# Minibinder design against 1,4-dihydroxy-2-naphthoyl-CoA hydrolase

The target was 1,4-dihydroxy-2-naphthoyl-CoA hydrolase from Cyanobacteriota.

Target sequence: MSFTYNRTVRFQDTDAAGVVYFANVLGICHEAYEESLEASSINLKDFFTNPSVAFPIVHASVDFLRPMFVGDKLLISLIPQKIGVEKFEITYEVTVAEVVVAKAITRHVCIDASSRSKQELPDEIVQWLETNRRDAEGAERRRSREIM

Starting binder: GRRRSAYDRSVEIDLRFSYDGRSYRGTAVFYYDSNGNLVKLEILSLKPEDGDDDYFYLEYAFLAMLAFLARQ

Predicted complex (target, then binder):
């Protein structure tokens, strides 16, 4: 089962029509990413202010399938996946009452924070990826744990 | 048929903003359906003009979008 995050749409997330402003959807997804890190005992301050290593984005996309309104109870599922020795991708699915309303993808690269050169993913992040990876077969989560 | 049902047209835009003494440039694509609704956003690149970096942080993407909207 993939990591999930419950989030109620707030008034400040919305435009004058009461619909979530398009620029805010990635921010809401980023909240789920932060919650997933914390659920794996990764201290967020240490992670995002680390002077040695960072995981910035090289590509992002959002599909807007249905509008989201103030008061909607969002369920955001997050599936991170290693896509190379230096890179991982996070796939997000946002649902309201079991209907998918948005999908997002962010692709991250590991860098040395001071030189900004690409480098291998640290073991702690590889562990986080393996723990939170959504099993492609869905019903066979036990197999993905054995691959670690 | 086999037409792309998720959107009718797309607009590629040039992103520019300044942050912490550096200038940034990038490219985004906005996708609209036949009714003019925004159905997809893609950020292809966003990087400093004076460096070899080819990556960005999420807050830079947000700042770039705000700067784009302010230009309109």
């Amino acid at each position: 089962m993939s990591f999930t995050y419950n989030r109620t749409v707030r008034f400040q997330d919305t435009d004058a029509a009461g619909v979530v402003y398009f620029a805010n959807v990635l921010g809401i997804c980023h909240e789920a990413y932060e919650e997933s890190l914390e659920a794996s005992s990764i201290n967020l301050k240490d992670f995002f202010t680390n002077p040695s290593v960072a995981f910035p984005i090289v590509h992002a996309s959002v599909d807007f399938l249905r509008p989201m309104f103030v008061g909607d109870k969002l369920l955001i599922s997050l599936i991170p996946q290693k896509i190379g020795v230096e890179k991982f991708e996070i796939t997000y699915e946002v649902t309201v009452a079991e209907v998918v309303v948005a999908k997002a993808i962010t692709r991250h690269v590991c860098i040395d924070a001071s030189s900004r050169s690409k480098q291998e993913l640290p073991d702690e992040i590889v562990q986080w990826l393996e723990t939170n990876r959504r099993d492609a077969e869905g019903a066979e989560r036990r197999r993905s744990r054995e691959i670690m | 048929g086999r037409r792309r049902s998720a959107y009718d047209r797309s607009v590629e835009i040039d992103l520019r903003f300044s942050y912490d003494g550096r200038s940034y440039r990038g490219t985004a694509v906005f996708y609209y359906d036949s009714n003019g609704n925004l159905v997809k956003l893609e950020i292809l690149s966003l990087k400093p003009e004076d460096g070899d970096d080819d990556y960005f942080y999420l807050e830079y993407a947000f700042l770039a979008m705000l700067a784009f909207l302010a230009r309109q």

All structures and outcomes here were predicted by computation, and none was measured.

## 1. E59S

With E59S, the design ranked about level with the reference, meaning the best design so far, here the starting binder. Glu59, in a binder loop, had no stable contact with the target, and serine only grazed the target's His30 and Phe48. Removing the charge apparently mattered little here, and the reference stood.

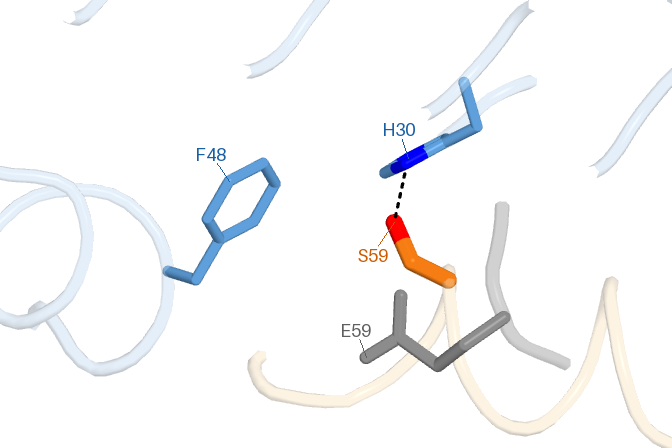
E59S near target His30 and Phe48, with the old binder overlaid on the new pose, the old side chain gray, the new one orange and target residues blue. In every panel, a dashed line is a polar contact in that particular model; a bond that most other predictions lack is treated as absent in the text.

## 2. M65E

M65E ranked lower and was dropped. Met65, in the binder's helix, had lightly touched the target's Phe22, whereas glutamate found no steady partner. New contacts from binder Leu63 to target Leu26 and from binder Arg71 to target Tyr21 did not compensate. A carboxylate is costly to shield from water and probably suited this aromatic neighborhood poorly.

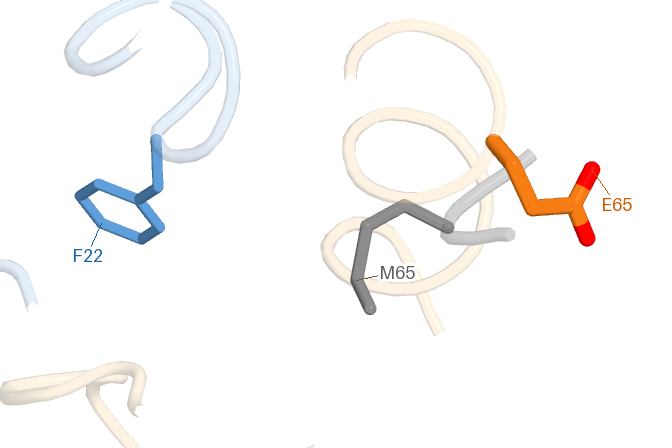
M65E beside target Phe22.

## 3. L44K

The design ranked lower with L44K, leaving the reference unchanged. Leu44, on the binder's third strand, had brushed the target's Val58 and His59, and lysine brushed only Val58. So small a change in contacts did not clearly explain the outcome.

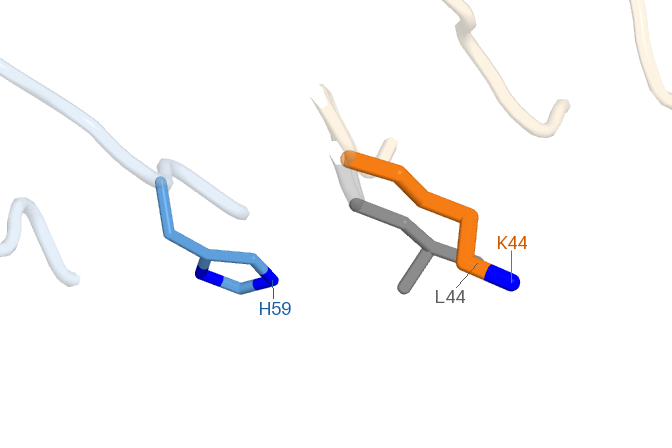
L44K beside target His59.

## 4. F56L

F56L left the ranking essentially unchanged and was not kept. Phe56, in a binder loop, had formed a backbone hydrogen bond with the target's Ile57 and packed against Ile57, Val58 and His59. Leucine held none of these contacts, while binder Leu69 gained a backbone hydrogen bond to target Tyr21. Despite its extensive packing, the phenyl ring seemed dispensable.

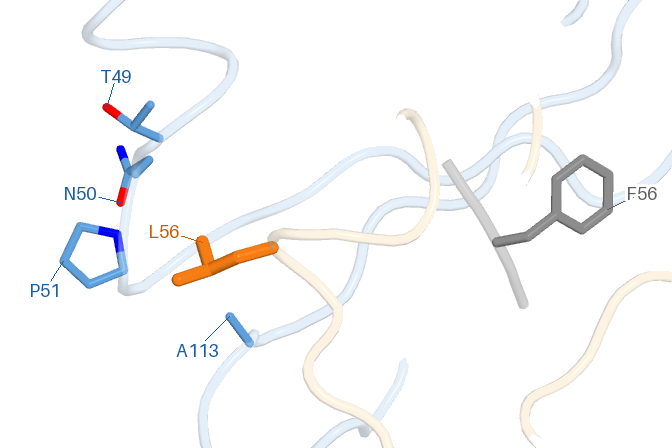
F56L with target Thr49, Asn50, Pro51 and Ala113, the old binder overlaid on the new pose.

## 5. K40H, I43V and F56A

Together, K40H, I43V and F56A ranked lower, and the starting binder remained the reference. On the binder's third strand, Lys40 had rested against target Asp63; histidine hydrogen-bonded to Asp63 and to the backbone of Val62, against which it also packed. Binder Val43 kept the backbone bond to target Ala60 and added packing there.

In the binder's loop, Ala56 gave up the phenylalanine's contacts and only grazed target Ala54, while Tyr55 lost target Pro56 and Val58. Binder Leu69 again bonded to target Tyr21. The decline could not be assigned to any one replacement.

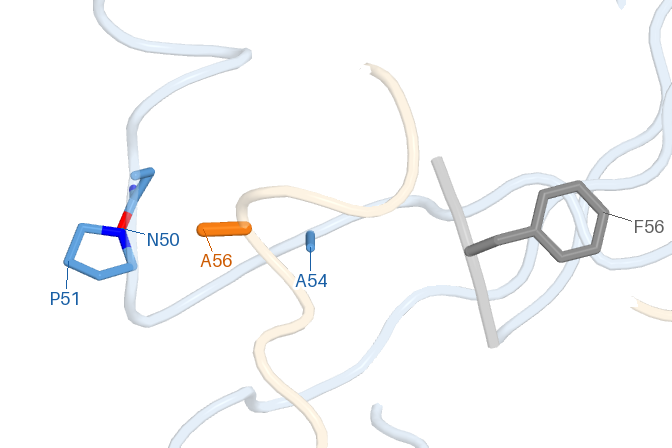
F56A with target Asn50, Pro51 and Ala54, the old binder overlaid on the new pose.

## 6. K40Q

K40Q ranked far lower and was discarded. Binder Lys40 had lain against the target's Asp63, but the glutamine variant had no reliably predicted pose, so its contacts could not be read. Losing a positive charge beside an aspartate may have contributed, although histidine, which is often neutral, had found partners there.

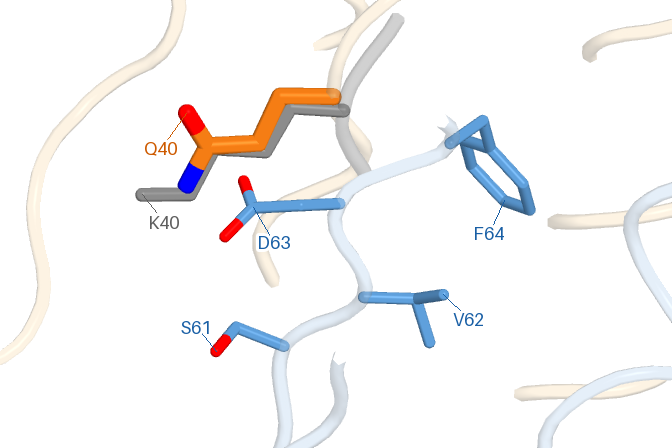
K40Q with target Ser61, Val62, Asp63 and Phe64, the variant overlaid on the earlier design's pose.

## 7. F56A, L58E and E59S

The combination of F56A, L58E and E59S ranked higher and became the reference. All three lay in the loop before the binder's helix. Leu58 had packed against the target's Leu26, His30 and Ile57, whereas glutamate formed a salt bridge with target Arg116. Binder Ala56 left the target strand and grazed Arg116, and binder Ser59 lightly touched target Phe55.

Binder Tyr55 exchanged target Pro56 for Lys118, and binder Tyr57 gained target Val58. The loop appeared to have resettled, with an acidic side chain suited to the basic patch it now faced. E59S alone had been neutral, but no variant isolated the source of the gain.

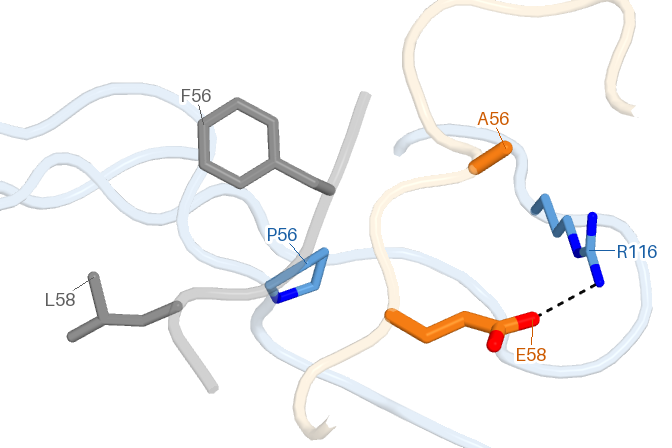
F56A and L58E with target Pro56 and Arg116, the old binder overlaid on the new pose.

## 8. K40H

On its own, K40H ranked higher and was carried forward. Where binder Lys40 had simply leaned on target Asp63, histidine hydrogen-bonded to it, bonded to the backbone of target Val62 and packed against that residue. The compact ring can both donate and accept hydrogen bonds, and probably fitted this strand edge better than flexible lysine or glutamine. The same bonds had appeared in step 5, where the accompanying replacements may have masked a benefit.

Elsewhere, binder Tyr57 moved from target Val58 to Ile111 and Arg116, and binder Ser59 bonded to the backbone of target Phe48. Binder Glu42 lost its packing on target Ser61, and binder Tyr55 lost target Ile111.

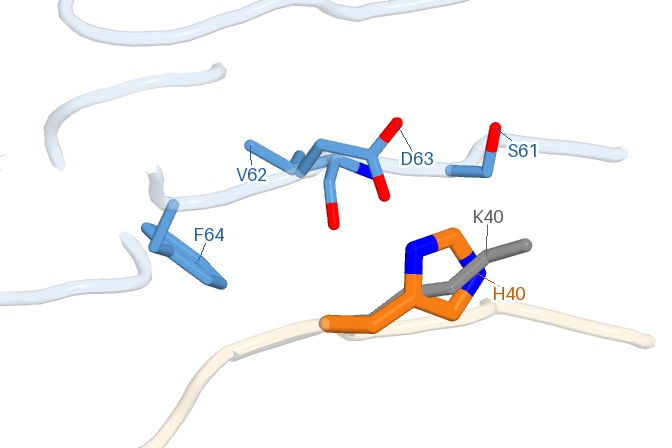
K40H with target Ser61, Val62, Asp63 and Phe64.

## 9. F68A

F68A ranked higher, and this design became the reference. Neither phenylalanine nor alanine at this position in the binder's helix made a steady contact with the target, so the interface offered no explanation. Alanine favors helices, and it may have helped the binder's own fold.

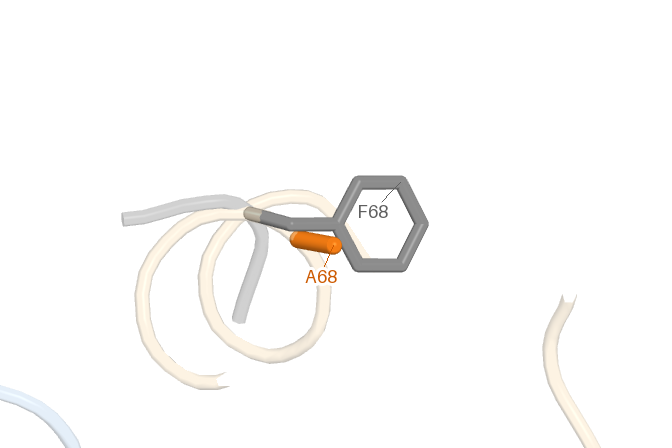
F68A, with no target residue near enough to be drawn.

## 10. L41M

The ranking fell far lower with L41M, which was rejected. Leu41, on the binder's third strand, had packed against the target's Phe22 and Phe64 and formed a backbone bond with Val62. Methionine preserved all of this and also reached target Leu26. However, binder Asp53 lost its packing and salt bridge with target Arg116, and binder Tyr55 lost target Val58. The longer, more flexible side chain may have disturbed how the binder sat, despite the added local contact.

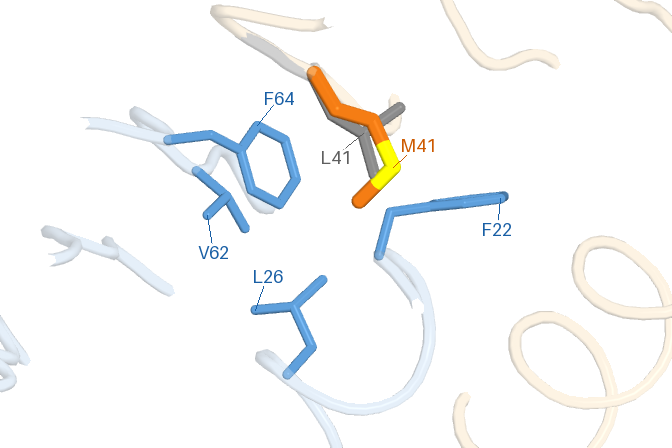
L41M with target Phe22, Leu26, Val62 and Phe64.

## 11. L38V, L41M and I43V

L38V, L41M and I43V together ranked far lower and were not adopted. Val38, in the loop before the binder's third strand, still packed against target Phe22 and Phe64, and binder Val43 kept its contacts with target Ala60. Binder Met41 retained target Phe64 and the Val62 bond but traded Phe22 for Ala23 and Leu26.

Binder Glu42 regained target Ser61, while binder Tyr57, Ser59 and Leu69 lost their links to target Ile111, the Phe48 backbone and Phe22, respectively. Since L41M alone had caused a large decline, this step said little about either valine.

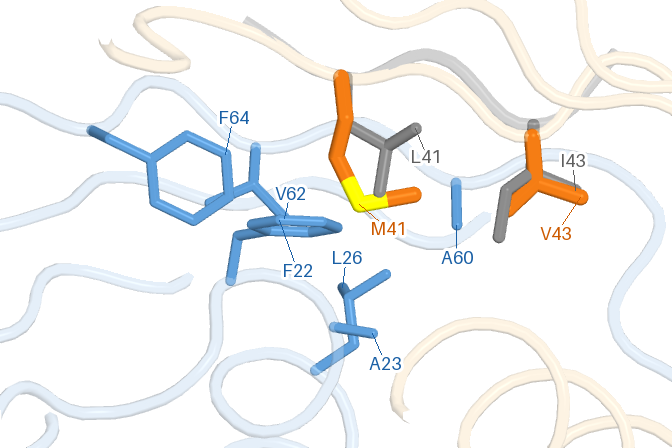
L41M and I43V with target Phe22, Ala23, Leu26, Ala60, Val62 and Phe64.

## 12. H40K, Y57W and A68F

A variant carrying H40K, Y57W and A68F ranked far lower, so the reference held. Binder Lys40 lost the histidine's hydrogen bonds and only skimmed target Ser61 through Phe64, and binder Phe68 again had no steady contact. Binder Tyr57 had packed against target Ile111 and Arg116; tryptophan instead bonded to the backbone of target Ile57 and packed against Ile57 and Val58.

Binder Phe62 gained target His30, while binder Ser59 lost its bond to target Phe48. With two favorable replacements reversed at once, the tryptophan's own effect remained unknown.

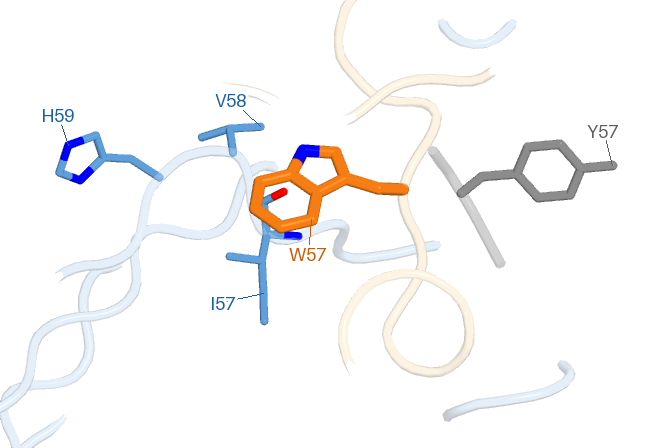
Y57W with target Ile57, Val58 and His59, the old binder overlaid on the new pose.

## 13. Y57A

Y57A ranked lower and was set aside. In the binder's loop, the tyrosine had lain against target Ile111 and Arg116, whereas alanine only grazed Pro56 and Arg116. An aromatic ring can cover an aliphatic side chain and stack against an arginine, and a methyl group was probably too small to do either.

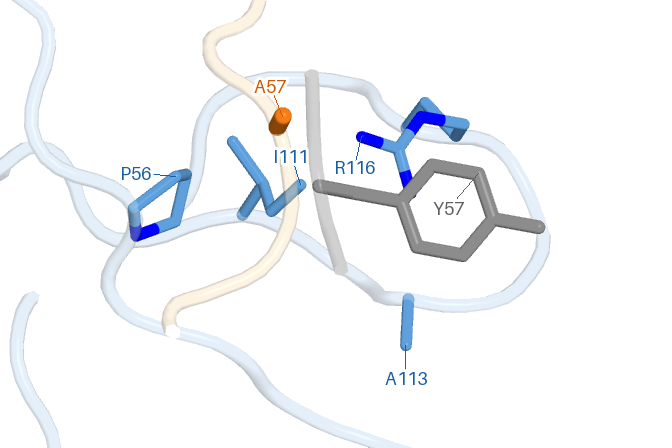
Y57A with target Pro56, Ile111, Ala113 and Arg116.

## 14. I43D, F62D and L63T

With I43D, F62D and L63T, the design ranked far lower and was abandoned. In the reference, binder Ile43 bonded to and packed against target Ala60. From the binder's helix, Phe62 packed against target Leu26, Ile57 and Ala60, and Leu63 against target His30. The variant yielded no dependable pose. Placing charged and polar groups on this largely hydrophobic surface was a likely cause, though the individual effects could not be separated.

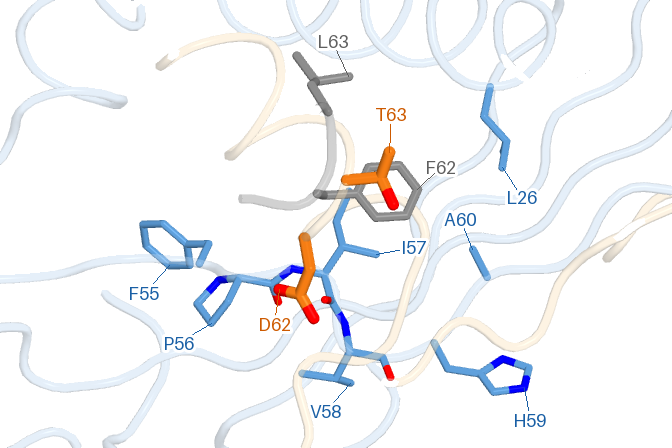
F62D and L63T with target Leu26 and Phe55 through Ala60, the variant overlaid on the earlier design's pose.

## 15. I43V

Alone, I43V ranked far lower, and the reference kept its isoleucine. Valine on the binder's third strand preserved the backbone bond and packing with target Ala60, and the only contact lost was the bond from binder Ser59 to target Phe48. That hardly explained so large a decline. Removing one carbon may have loosened the packing between binder strand, binder helix and target, which could also have contributed in steps 5 and 11.

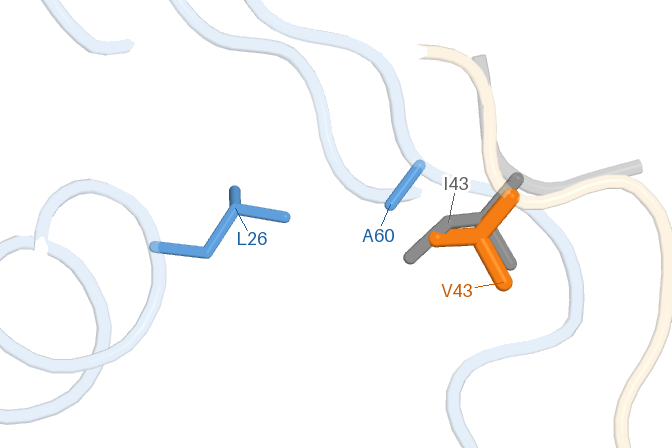
I43V with target Leu26 and Ala60.

## 16. L38F, E42Q and L44F

L38F, E42Q and L44F as a group ranked far lower and were not retained. Binder Phe38 packed against target Phe22 and Phe64, as leucine had. On the binder's third strand, Gln42 lost the glutamate's hydrogen bond to target His59 and only brushed His59, Ala60 and Ser61, while Phe44 packed against His59.

Binder Tyr60 gained target Phe48, but binder Tyr55 lost target Val58, and binder Tyr57 lost target Ile111 and Arg116. Either the missing hydrogen bond or the added bulk might have unsettled the pose.

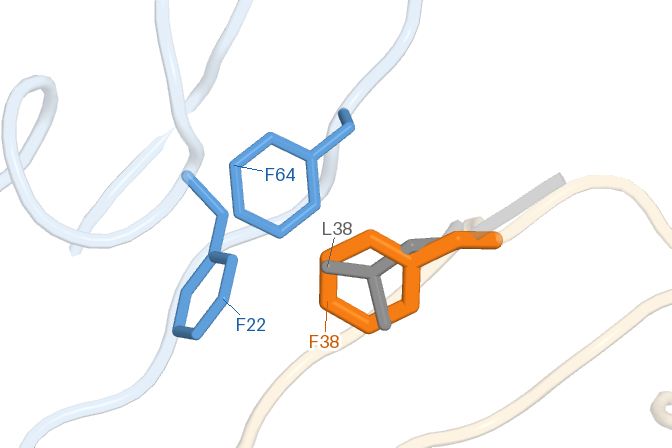
L38F with target Phe22 and Phe64.

## What the predictions favored

The best design came from step 9 and carried K40H, F56A, L58E, E59S and F68A. It ranked far higher than the starting binder, and its interface was predicted with confidence.

Final binder: GRRRSAYDRSVEIDLRFSYDGRSYRGTAVFYYDSNGNLVHLEILSLKPEDGDDDYAYESYAFLAMLAALARQ

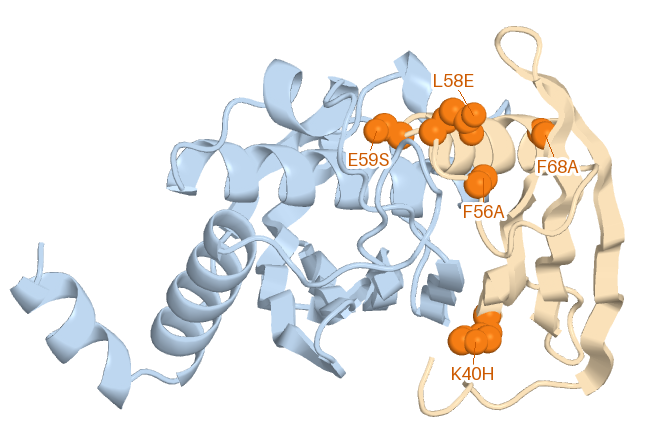
The final complex, with the target pale blue, the binder pale orange and side chains changed from the start shown as orange spheres.

The predictions favored a binder strand paired with the target's edge, with Val39, Leu41 and Ile43 bonded through their backbones to target Phe64, Val62 and Ala60. Histidine was the best residue tried at binder position 40, facing target Val62 and Asp63. Binder Glu42 bonded to target His59, but was never tested alone.

The hydrophobic surface formed by target Phe22, Leu26, Ile57, Ala60 and Phe64 was covered by binder Phe30, Leu38, Leu41, Ile43, Phe62, Leu66 and Leu69. Shape appeared to matter, with leucine strongly preferred to methionine at 41 and isoleucine to valine at 43.

The binder's loop paired Asp53 with target Arg116 and laid Tyr55 on target Pro56, Val58, Val109 and Lys118. Position 57 favored tyrosine over alanine against target Ile111 and Arg116, and binder Ser59 bonded to the target's Phe48 backbone. Binder Glu58 stayed, although its salt bridge was not among the final contacts.

The predictions argued against acidic groups near the hydrophobic surface, glutamine at binder position 40, lysine at 44 and phenylalanine at 68. Even conservative replacements at 41 and 43 were best avoided, since they ranked far lower while keeping their local contacts.